The target is dihydroorotase from Gemmatimonadota, possibly a single domain of it.

Target sequence: MTTTVRVFVNGRGLDAPAGGTALDAVSVHSSADAAAVHEGRLLVTDSRGLPVPADTPLFNGALFRLIPNRERDAADPATQFDS

Starting antibody Fv, numbered sequentially along each chain: VH: QVQLVQSGAEVKKPGSSVKVSCKASGGTFSYYYVGWVRQAPGQGLEWVGSVSQFLGKANYARKFQGRVTITADKSSNIAYMELTSLRFEDTAVYYCARFVSYSKAFLSEERRDQIGVWGQGTTVTVSS VL: QSALTQPPSASGSPGQSVTISCTGTYNNIGNRKYVSWYQQHAGKVPKLMIFEDSERPSGVPDRFSGSKSGNTASLTVSGLQAEDEADYYCSSRASDRISRVFGGGTKLTVL

This is the structural model for those sequences.
């Protein structure tokens, strides 16, 4: 059993946890980008540019790119605990 | 299949603290926010705050900022809400719930029945 | 006061349709903020009926439908049944895409 798999995020190779997901790979790539994916501001796409769920299982050689979530734009002024 | 099981009812004095637990059974908090919502007797639903186990980051409603701490323990699959400096108006049922910010980014269509899982609620009574 | 305005009550006879409104602002509904709807029977936990404006979780009958136009979200209950008598809450998320805000609730009575 290996503890890591080799994957690519935005063209950069990295080692992510075996049994992890696309979100875990994005977290290794950039904690800020992982937060954006988790919050729905970025989407994860596969090697063909098609969106995939952030919980997509990893495998060696998996390729991901991050794109803005244009359907749910975060254009509102930054506010916390808006009601 | 997934259940959120909360700790039992609490009776507390004004000025004290309460810590409510929420354990996922038959599932996990991974990829979910754990939100806390309360309901005072005869009143509506009120957002308290949430935590992301993945990010180790919590957010609190302005009303509770400074009095509430919401945490999640990844290894035990338990989330906690602690409310301090209790007042009589904090008497309420406190619910935990799992949610995602954008299901199309996180869930395949077949996993959509895993949305909307709530705990059974924990009654907190603040009485002298 | 709640940032989302719902009528305090609504009613209909069995078999009829009832629509419950939830009015907010551009910043909490109209600017692509997802709306959810919850049903709560007396003494019970809230149950998610609609999420992401119009999606139904598995097990929710298709007579419950959600829609949104401008700053107003709507829950429509068609083919009204006695068990639909409950409190209904709308909810939206804040600009941080995480925090929630709830409407004040609507008591639906089946006549």
């Amino acid at each position: 059993m290996t503890t890591t798999v080799r994957v690519f995020v935005n063209g950069r190779g990295l080692d992510a946890p075996a049994g992890g997901t696309a979100l875990d790979a994005v977290s290794v790539h950039s904690s800020a980008d992982a937060a954006a994916v988790h919050e729905g501001r970025l989407l994860v796409t596969d090697s063909r540019g098609l969106p995939v769920p952030a919980d997509t299982p990893l495998f060696n050689g998996a390729l991901f790119r991050l794109i803005p979530n244009r359907e749910r734009d975060a254009a509102d002024p930054a506010t916390q605990f808006d009601s | 299949q997934v259940q959120l099981v909360q700790s039992g009812a609490e009776v507390k004095k004004p000025g004290s603290s309460v810590k409510v637990s929420c354990k996922a059974s038959g599932g996990t908090f991974s990829y979910y926010y754990v939100g806390w919502v309360r309901q005072a007797p005869g009143q509506g639903l009120e957002w308290v705050g949430s935590v992301s186990q993945f990010l180790g980051k919590a957010n609190y409603a302005r009303k509770f900022q400074g009095r509430v701490t919401i945490t999640a323990d990844k290894s035990s699959n338990i989330a906690y809400m602690e409310l301090t400096s209790l007042r009589f108006e904090d008497t309420a049922v406190y619910y935990c719930a799992r949610f995602v910010s954008y299901s199309k980014a996180f869930l395949s269509e077949e996993r959509r029945d895993q949305i909307g899982v709530w705990g059974q609620g924990t009654t907190v009574t603040v009485s002298s | 006061q709640s940032a989302l305005t719902q009528p305090p009550s609504a009613s209909g006879s069995p078999g009829q349709s009832v629509t419950i409104s939830c009015t907010g602002t551009y910043n909490n509904i109209g600017n692509r903020k997802y709306v959810s709807w919850y049903q709560q029977h007396a003494g019970k936990v809230p149950k998610l009926m609609i999420f992401e404006d119009s999606e139904r979780p598995s097990g929710v009958p298709d007579r419950f439908s959600g829609s949104k136009s401008g700053n107003t979200a709507s829950l429509t209950v068609s083919g009204l049944q006695a068990e639909d008598e409950a409190d209904y809450y709308c909810s939206s998320r804040a600009s941080d895409r995480i925090s929630r805000v709830f409407g004040g609730g609507t008591k639906l009575t089946v006549l």

All structures here are predicted, and each effect comes from comparing modelled interfaces rather than from measurement.

The first candidate changes heavy arginine 111 to serine and light aspartate 53 to glutamate, and computed binding stays about level. Heavy Ser111 trades the arginine's salt bridge with target Asp55 for a hydrogen bond, while light position 53 remains out of steady contact. Elsewhere, heavy Tyr33 gains a hydrogen bond to target His38, and light Arg93 no longer lies near the like charge of target Arg72. These changes may offset one another. The starting design remains the running best.

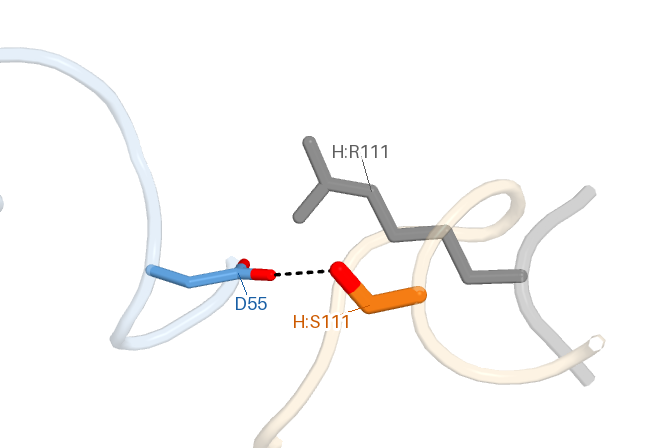
Heavy arginine 111 to serine beside target Asp55, with the old side chain gray, the new one orange and target residues blue. Each close-up shows one of several predicted models, with close polar atoms joined by dashes; the discussion ignores those that don't recur across predictions.

Heavy serine 101 to histidine, together with light serine 99 to phenylalanine, makes little difference to the calculation. In CDR-H3, Ser101 hydrogen-bonds to the backbone of target His38 and Glu39. In a shifted pose, the histidine still rests on Glu39 but bonds to the backbone of target Asp82 instead. Light position 99 has no lasting contact in either form. Neither substitution is kept.

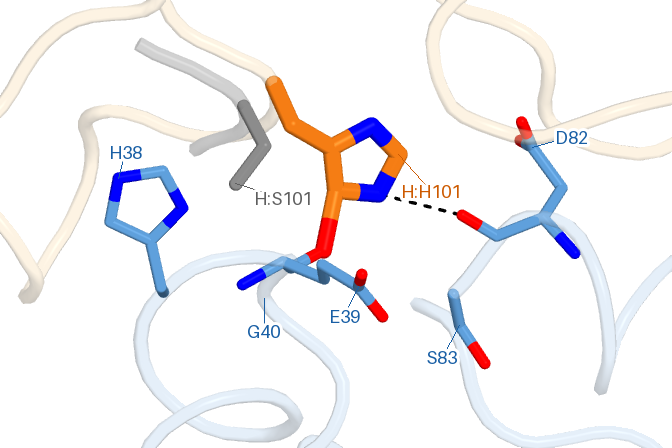
Heavy serine 101 to histidine near target His38, Glu39 and Asp82.

Light arginine 97 to serine leaves computed binding essentially unchanged and is not retained. The short serine gives up the CDR-L3 arginine's packing against target Arg41 and Ala74, and heavy Ser101 loses its bond to the backbone of target His38. These contacts appear dispensable here.

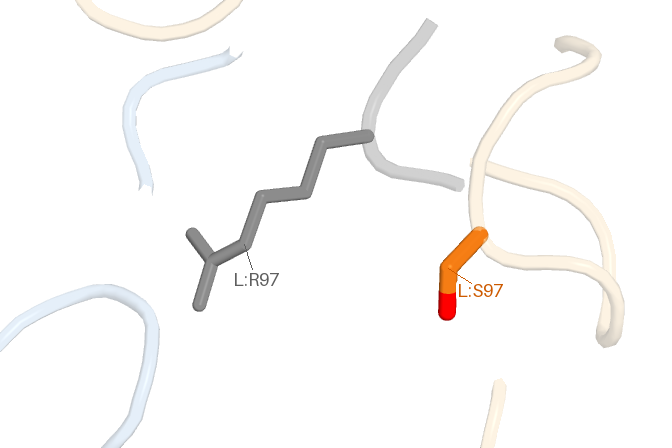
Light arginine 97 to serine, with the old binder laid onto the new pose and no target residue near enough to draw.

Heavy alanine 105 to valine is neither favored nor disfavored. A backbone hydrogen bond to target Ala54 disappears, and the branched valine only grazes target Val52. The added bulk brings no evident benefit, and Ala105 stays.

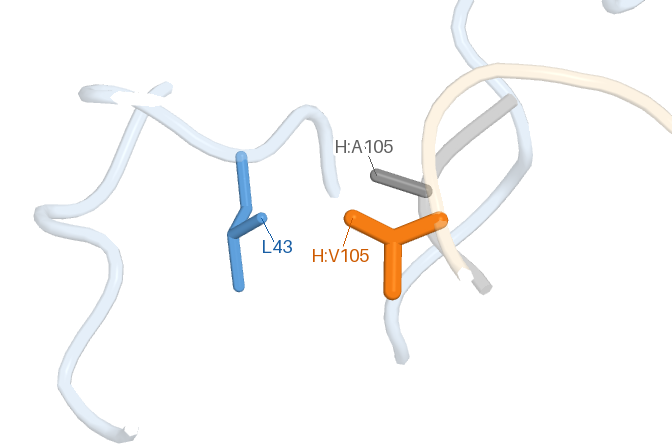
Heavy alanine 105 to valine near target Leu43.

With light alanine 94 to valine and light aspartate 96 to leucine, computed binding again holds steady. Neither original CDR-L3 residue touches the target consistently. Val94 now brushes target Thr79 and Leu96 lies against target Arg41, but the added nonpolar contact does not displace the running best.

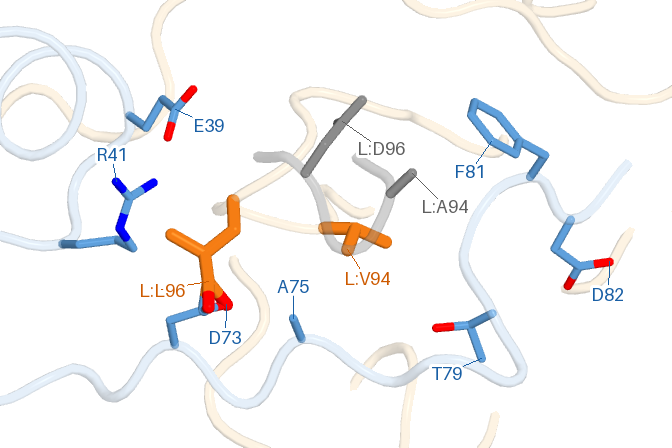
Light alanine 94 to valine and aspartate 96 to leucine, with target residues including Arg41 and Thr79.

Light aspartate 53 to glutamine has no clear effect in the calculation and is set aside. The pose moves, the neutral CDR-L2 side chain just reaches target Asp73, and light Arg93 is no longer close to target Arg72. As in the first candidate, easing that apparent repulsion comes with no net gain.

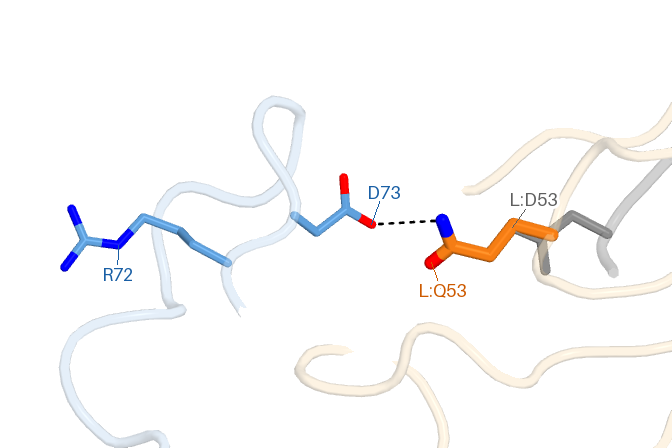
Light aspartate 53 to glutamine near target Arg72 and Asp73.

The next candidate combines heavy serine 30 to arginine with heavy arginine 111 to leucine, and computed binding goes up sharply. Ser30 in CDR-H1 has no steady partner, whereas the long, positive arginine forms a salt bridge with Asp24 on a target helix. Leu111 packs against target Asp55 in place of the former salt bridge. The new charge pair is a plausible source of the gain, but neither substitution is tested alone. Both enter the running best.

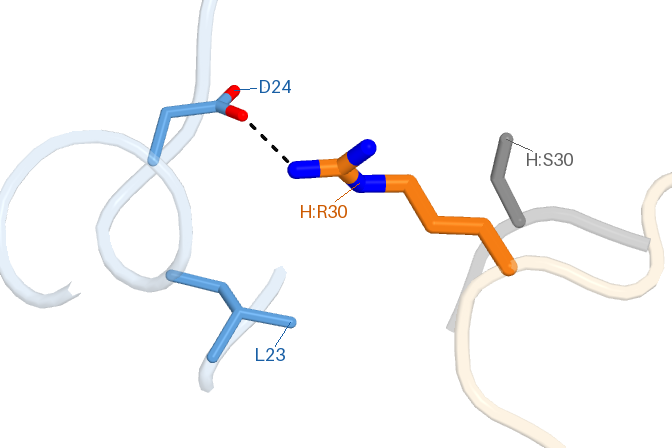
Heavy serine 30 to arginine beside target Leu23 and Asp24.

Heavy leucine 55 to proline, paired with heavy serine 101 to methionine, is strongly disfavored by the calculation. Leu55 in CDR-H2 covers target Ala35, His38 and Glu39, of which proline retains only Ala35. Its neighbors also suffer: heavy Ser52 loses its hydrogen bond to target His38, heavy Phe54 its packing on Ala34, and heavy Lys57 its salt bridge to Glu39. Met101 lies against Glu39 as the serine does. The pattern suggests that proline distorts CDR-H2, although methionine may contribute. Both are rejected.

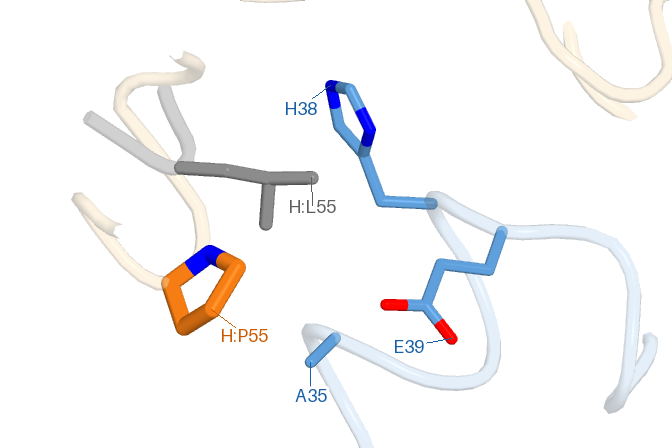
Heavy leucine 55 to proline facing target Ala35, His38 and Glu39.

Computed binding goes down steeply with heavy leucine 55 to methionine and heavy serine 108 to asparagine. The model cannot place this candidate reliably, so its contacts are unknown. In the running best, Leu55 lies on the target helix around His38, while Ser108 packs on target Pro53 and hydrogen-bonds to Asp55 through both backbone and side chain. A more flexible residue at the first site or a larger one at the second could spoil the fit. Neither is kept.

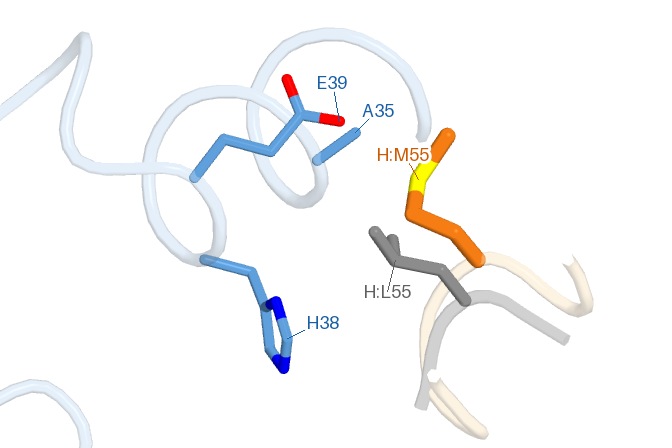
Heavy leucine 55 to methionine, laid onto the earlier design's pose, with target Ala35, His38 and Glu39.

Light arginine 97 to histidine leaves computed binding about where it is. The arginine now bonds to the backbone of target Glu39 and pairs with Asp73. Histidine instead hydrogen-bonds to target Arg72 and packs against it and Thr79, apparently an even exchange. Arg97 stays.

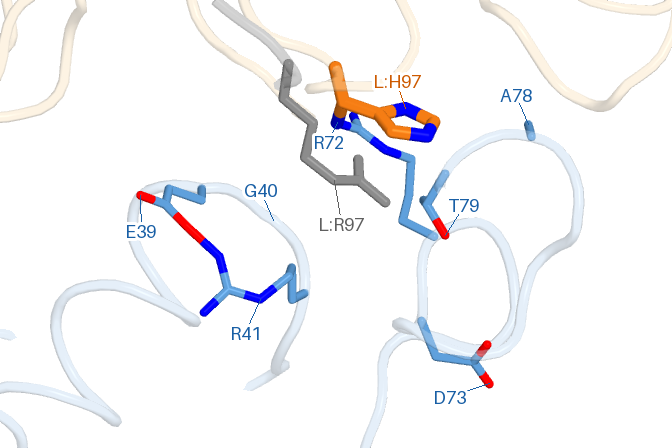
Light arginine 97 to histidine among target Glu39, Arg72, Asp73 and Thr79.

The calculation is indifferent to heavy tyrosine 31 to phenylalanine. Removing the hydroxyl costs a hydrogen bond to target Thr21, but the ring stays on target Leu23 and Asp55 and also meets Ala54. Ring packing therefore seems to matter more than that bond. The running best keeps tyrosine.

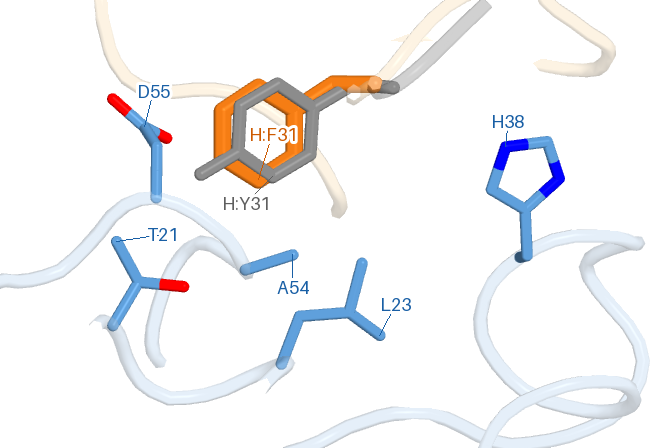
Heavy tyrosine 31 to phenylalanine with target Thr21, Leu23, Ala54 and Asp55.

Heavy phenylalanine 106 to glycine, with light aspartate 96 to asparagine, is favored by the calculation. Glycine gives up the ring's packing on target Val37, His38 and Ala54 but preserves the backbone hydrogen bond to Ala54, and the pose shifts. Light position 96 has no steady contact before or after. A smaller residue may let CDR-H3 settle better, and removing a negative charge may suit this acidic target, but the effects cannot be separated. Both substitutions are carried forward.

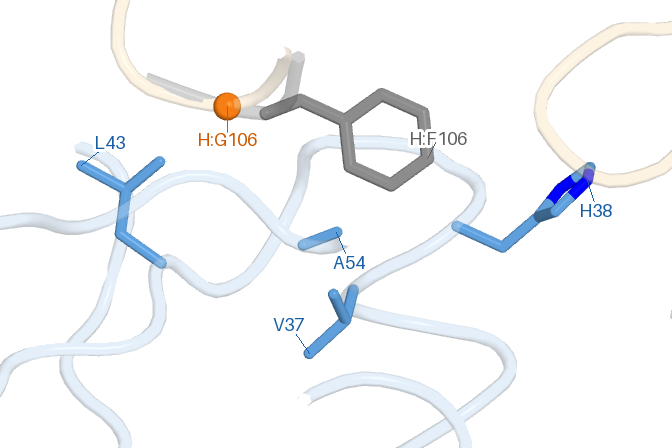
Heavy phenylalanine 106 to glycine near target Val37, His38 and Ala54.

Light arginine 32 to lysine sends computed binding far down, and no dependable pose emerges. The CDR-L1 arginine only skims the target stretch from Arg70 to Asp73, and lysine preserves its charge, so the contacts do not explain the loss. Arg32 is retained.

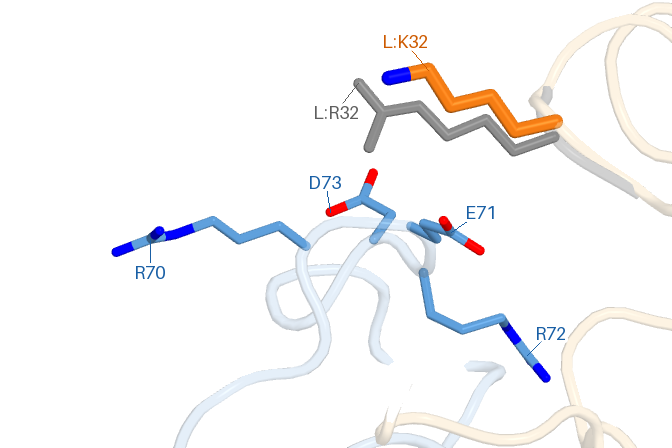
Light arginine 32 to lysine, laid onto the earlier design's pose, beside target Arg70 to Asp73.

The calculation strongly disfavors light lysine 33 to histidine combined with light arginine 97 to serine. Both original residues form salt bridges with target Asp76 in the running best, and the candidate's placement is too uncertain to interpret. Since Ser97 alone is tolerated in the starting design, the loss may reflect removing both charges together, or a greater reliance on them in the current pose. The pair is discarded.

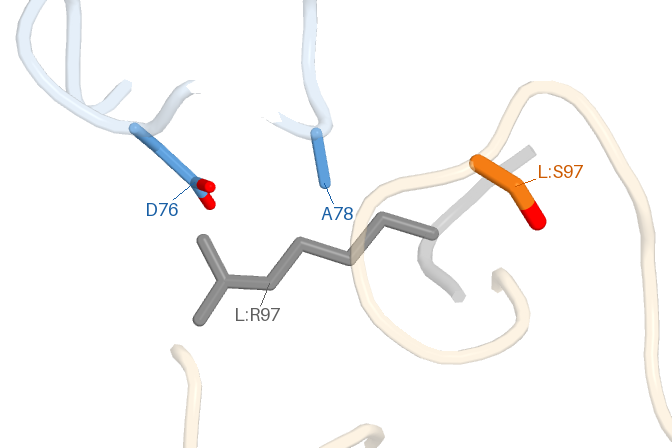
Light arginine 97 to serine, laid onto the earlier design's pose, near target Asp76 and Ala78.

For light arginine 100 to glutamine, computed binding drops markedly and the pose becomes unreliable. Arg100 has no steady target contact to account for this. It may support the shape of CDR-L3 or contribute through overall charge, and it stays.

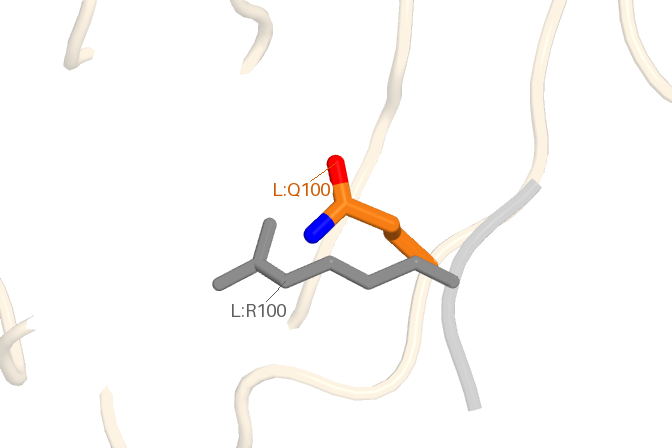
Light arginine 100 to glutamine, laid onto the earlier design's pose, with no target residue within drawing range.

Heavy serine 108 to glycine is heavily disfavored, with no trustworthy model of the complex. Glycine lacks the side chain that helps hold target Pro53 and Asp55, and it may also loosen the loop. Together with the earlier asparagine-containing candidate, this suggests that the site needs serine's particular combination of small size and a hydroxyl. Ser108 remains.

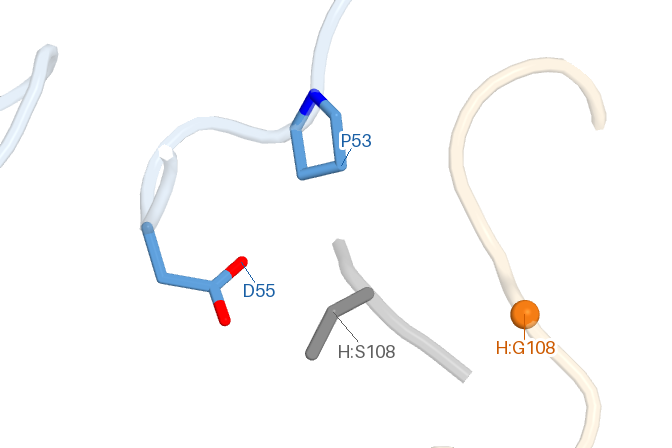
Heavy serine 108 to glycine, laid onto the earlier design's pose, beside target Pro53 and Asp55.

Computed binding goes up with heavy isoleucine 115 to threonine. Neither residue has a steady target contact, but heavy Ser101 gains a backbone hydrogen bond with target Gly40, and light Ile98 comes to rest on target Glu39. The smaller, more polar side chain at the base of CDR-H3 probably acts indirectly, by adjusting how the loops sit. This candidate becomes the running best.

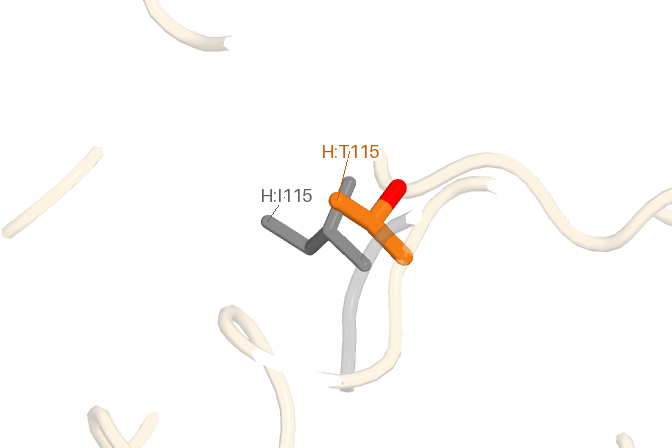
Heavy isoleucine 115 to threonine, with no target residue close enough to show.

Light lysine 33 to histidine, on its own, produces no appreciable change in computed binding and is not adopted. Lys33 no longer holds a steady target contact in the running best, and histidine makes none either. Because the background differs, this does not settle its part in the earlier paired loss.

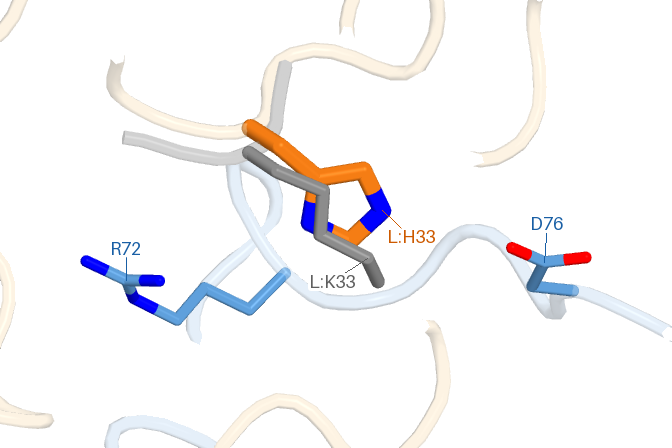
Light lysine 33 to histidine near target Arg72 and Asp76.

The best design overall carries heavy Arg30, Gly106, Leu111 and Thr115 and light Asn96. Its interface is modelled with confidence, and its computed binding is far above that of the start.

Final sequence: VH: QVQLVQSGAEVKKPGSSVKVSCKASGGTFRYYYVGWVRQAPGQGLEWVGSVSQFLGKANYARKFQGRVTITADKSSNIAYMELTSLRFEDTAVYYCARFVSYSKAGLSEELRDQTGVWGQGTTVTVSS VL: QSALTQPPSASGSPGQSVTISCTGTYNNIGNRKYVSWYQQHAGKVPKLMIFEDSERPSGVPDRFSGSKSGNTASLTVSGLQAEDEADYYCSSRASNRISRVFGGGTKLTVL

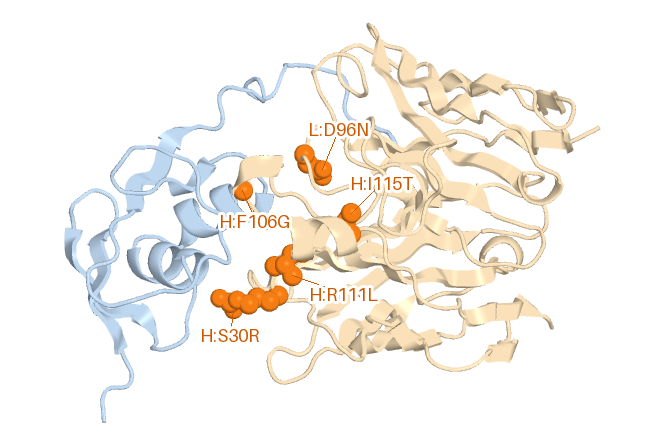
The final complex, with the target pale blue, the binder pale orange and side chains that differ from the start as orange spheres.

The predictions favor an interface carried mainly by the heavy chain. Near target Leu23 and Asp24, they favor a long positive side chain at heavy position 30 and an aromatic ring at 31, where the hydroxyl is optional. The target helix from Ala34 to Glu39 takes nonpolar packing from heavy Phe54 and Leu55, hydrogen bonds from heavy Tyr33 and Ser52, and a salt bridge from heavy Lys57.

Along target Pro53 to Asp55, the favored CDR-H3 offers a backbone hydrogen bond from Gly106, the small hydroxyl side chain of Ser108, and packing from Leu107 and Leu111. A positive partner for Asp55 is not required. Heavy Tyr102 ends up against target Val37, His38 and Ala54, the patch once covered by Phe106, which may explain why glycine suits position 106. Threonine is preferred to isoleucine at heavy position 115, away from the target.

The calculation argues against removing the side chain of heavy Ser108 and, less directly, against replacing heavy Leu55. It also favors keeping light Arg32 and Arg100 despite their slight or absent contacts, and cautions against removing the charges of light Lys33 and Arg97 together. Extra bulk at light positions 94, 96 and 99 or heavy position 105 brings no predicted advantage in the candidates tried.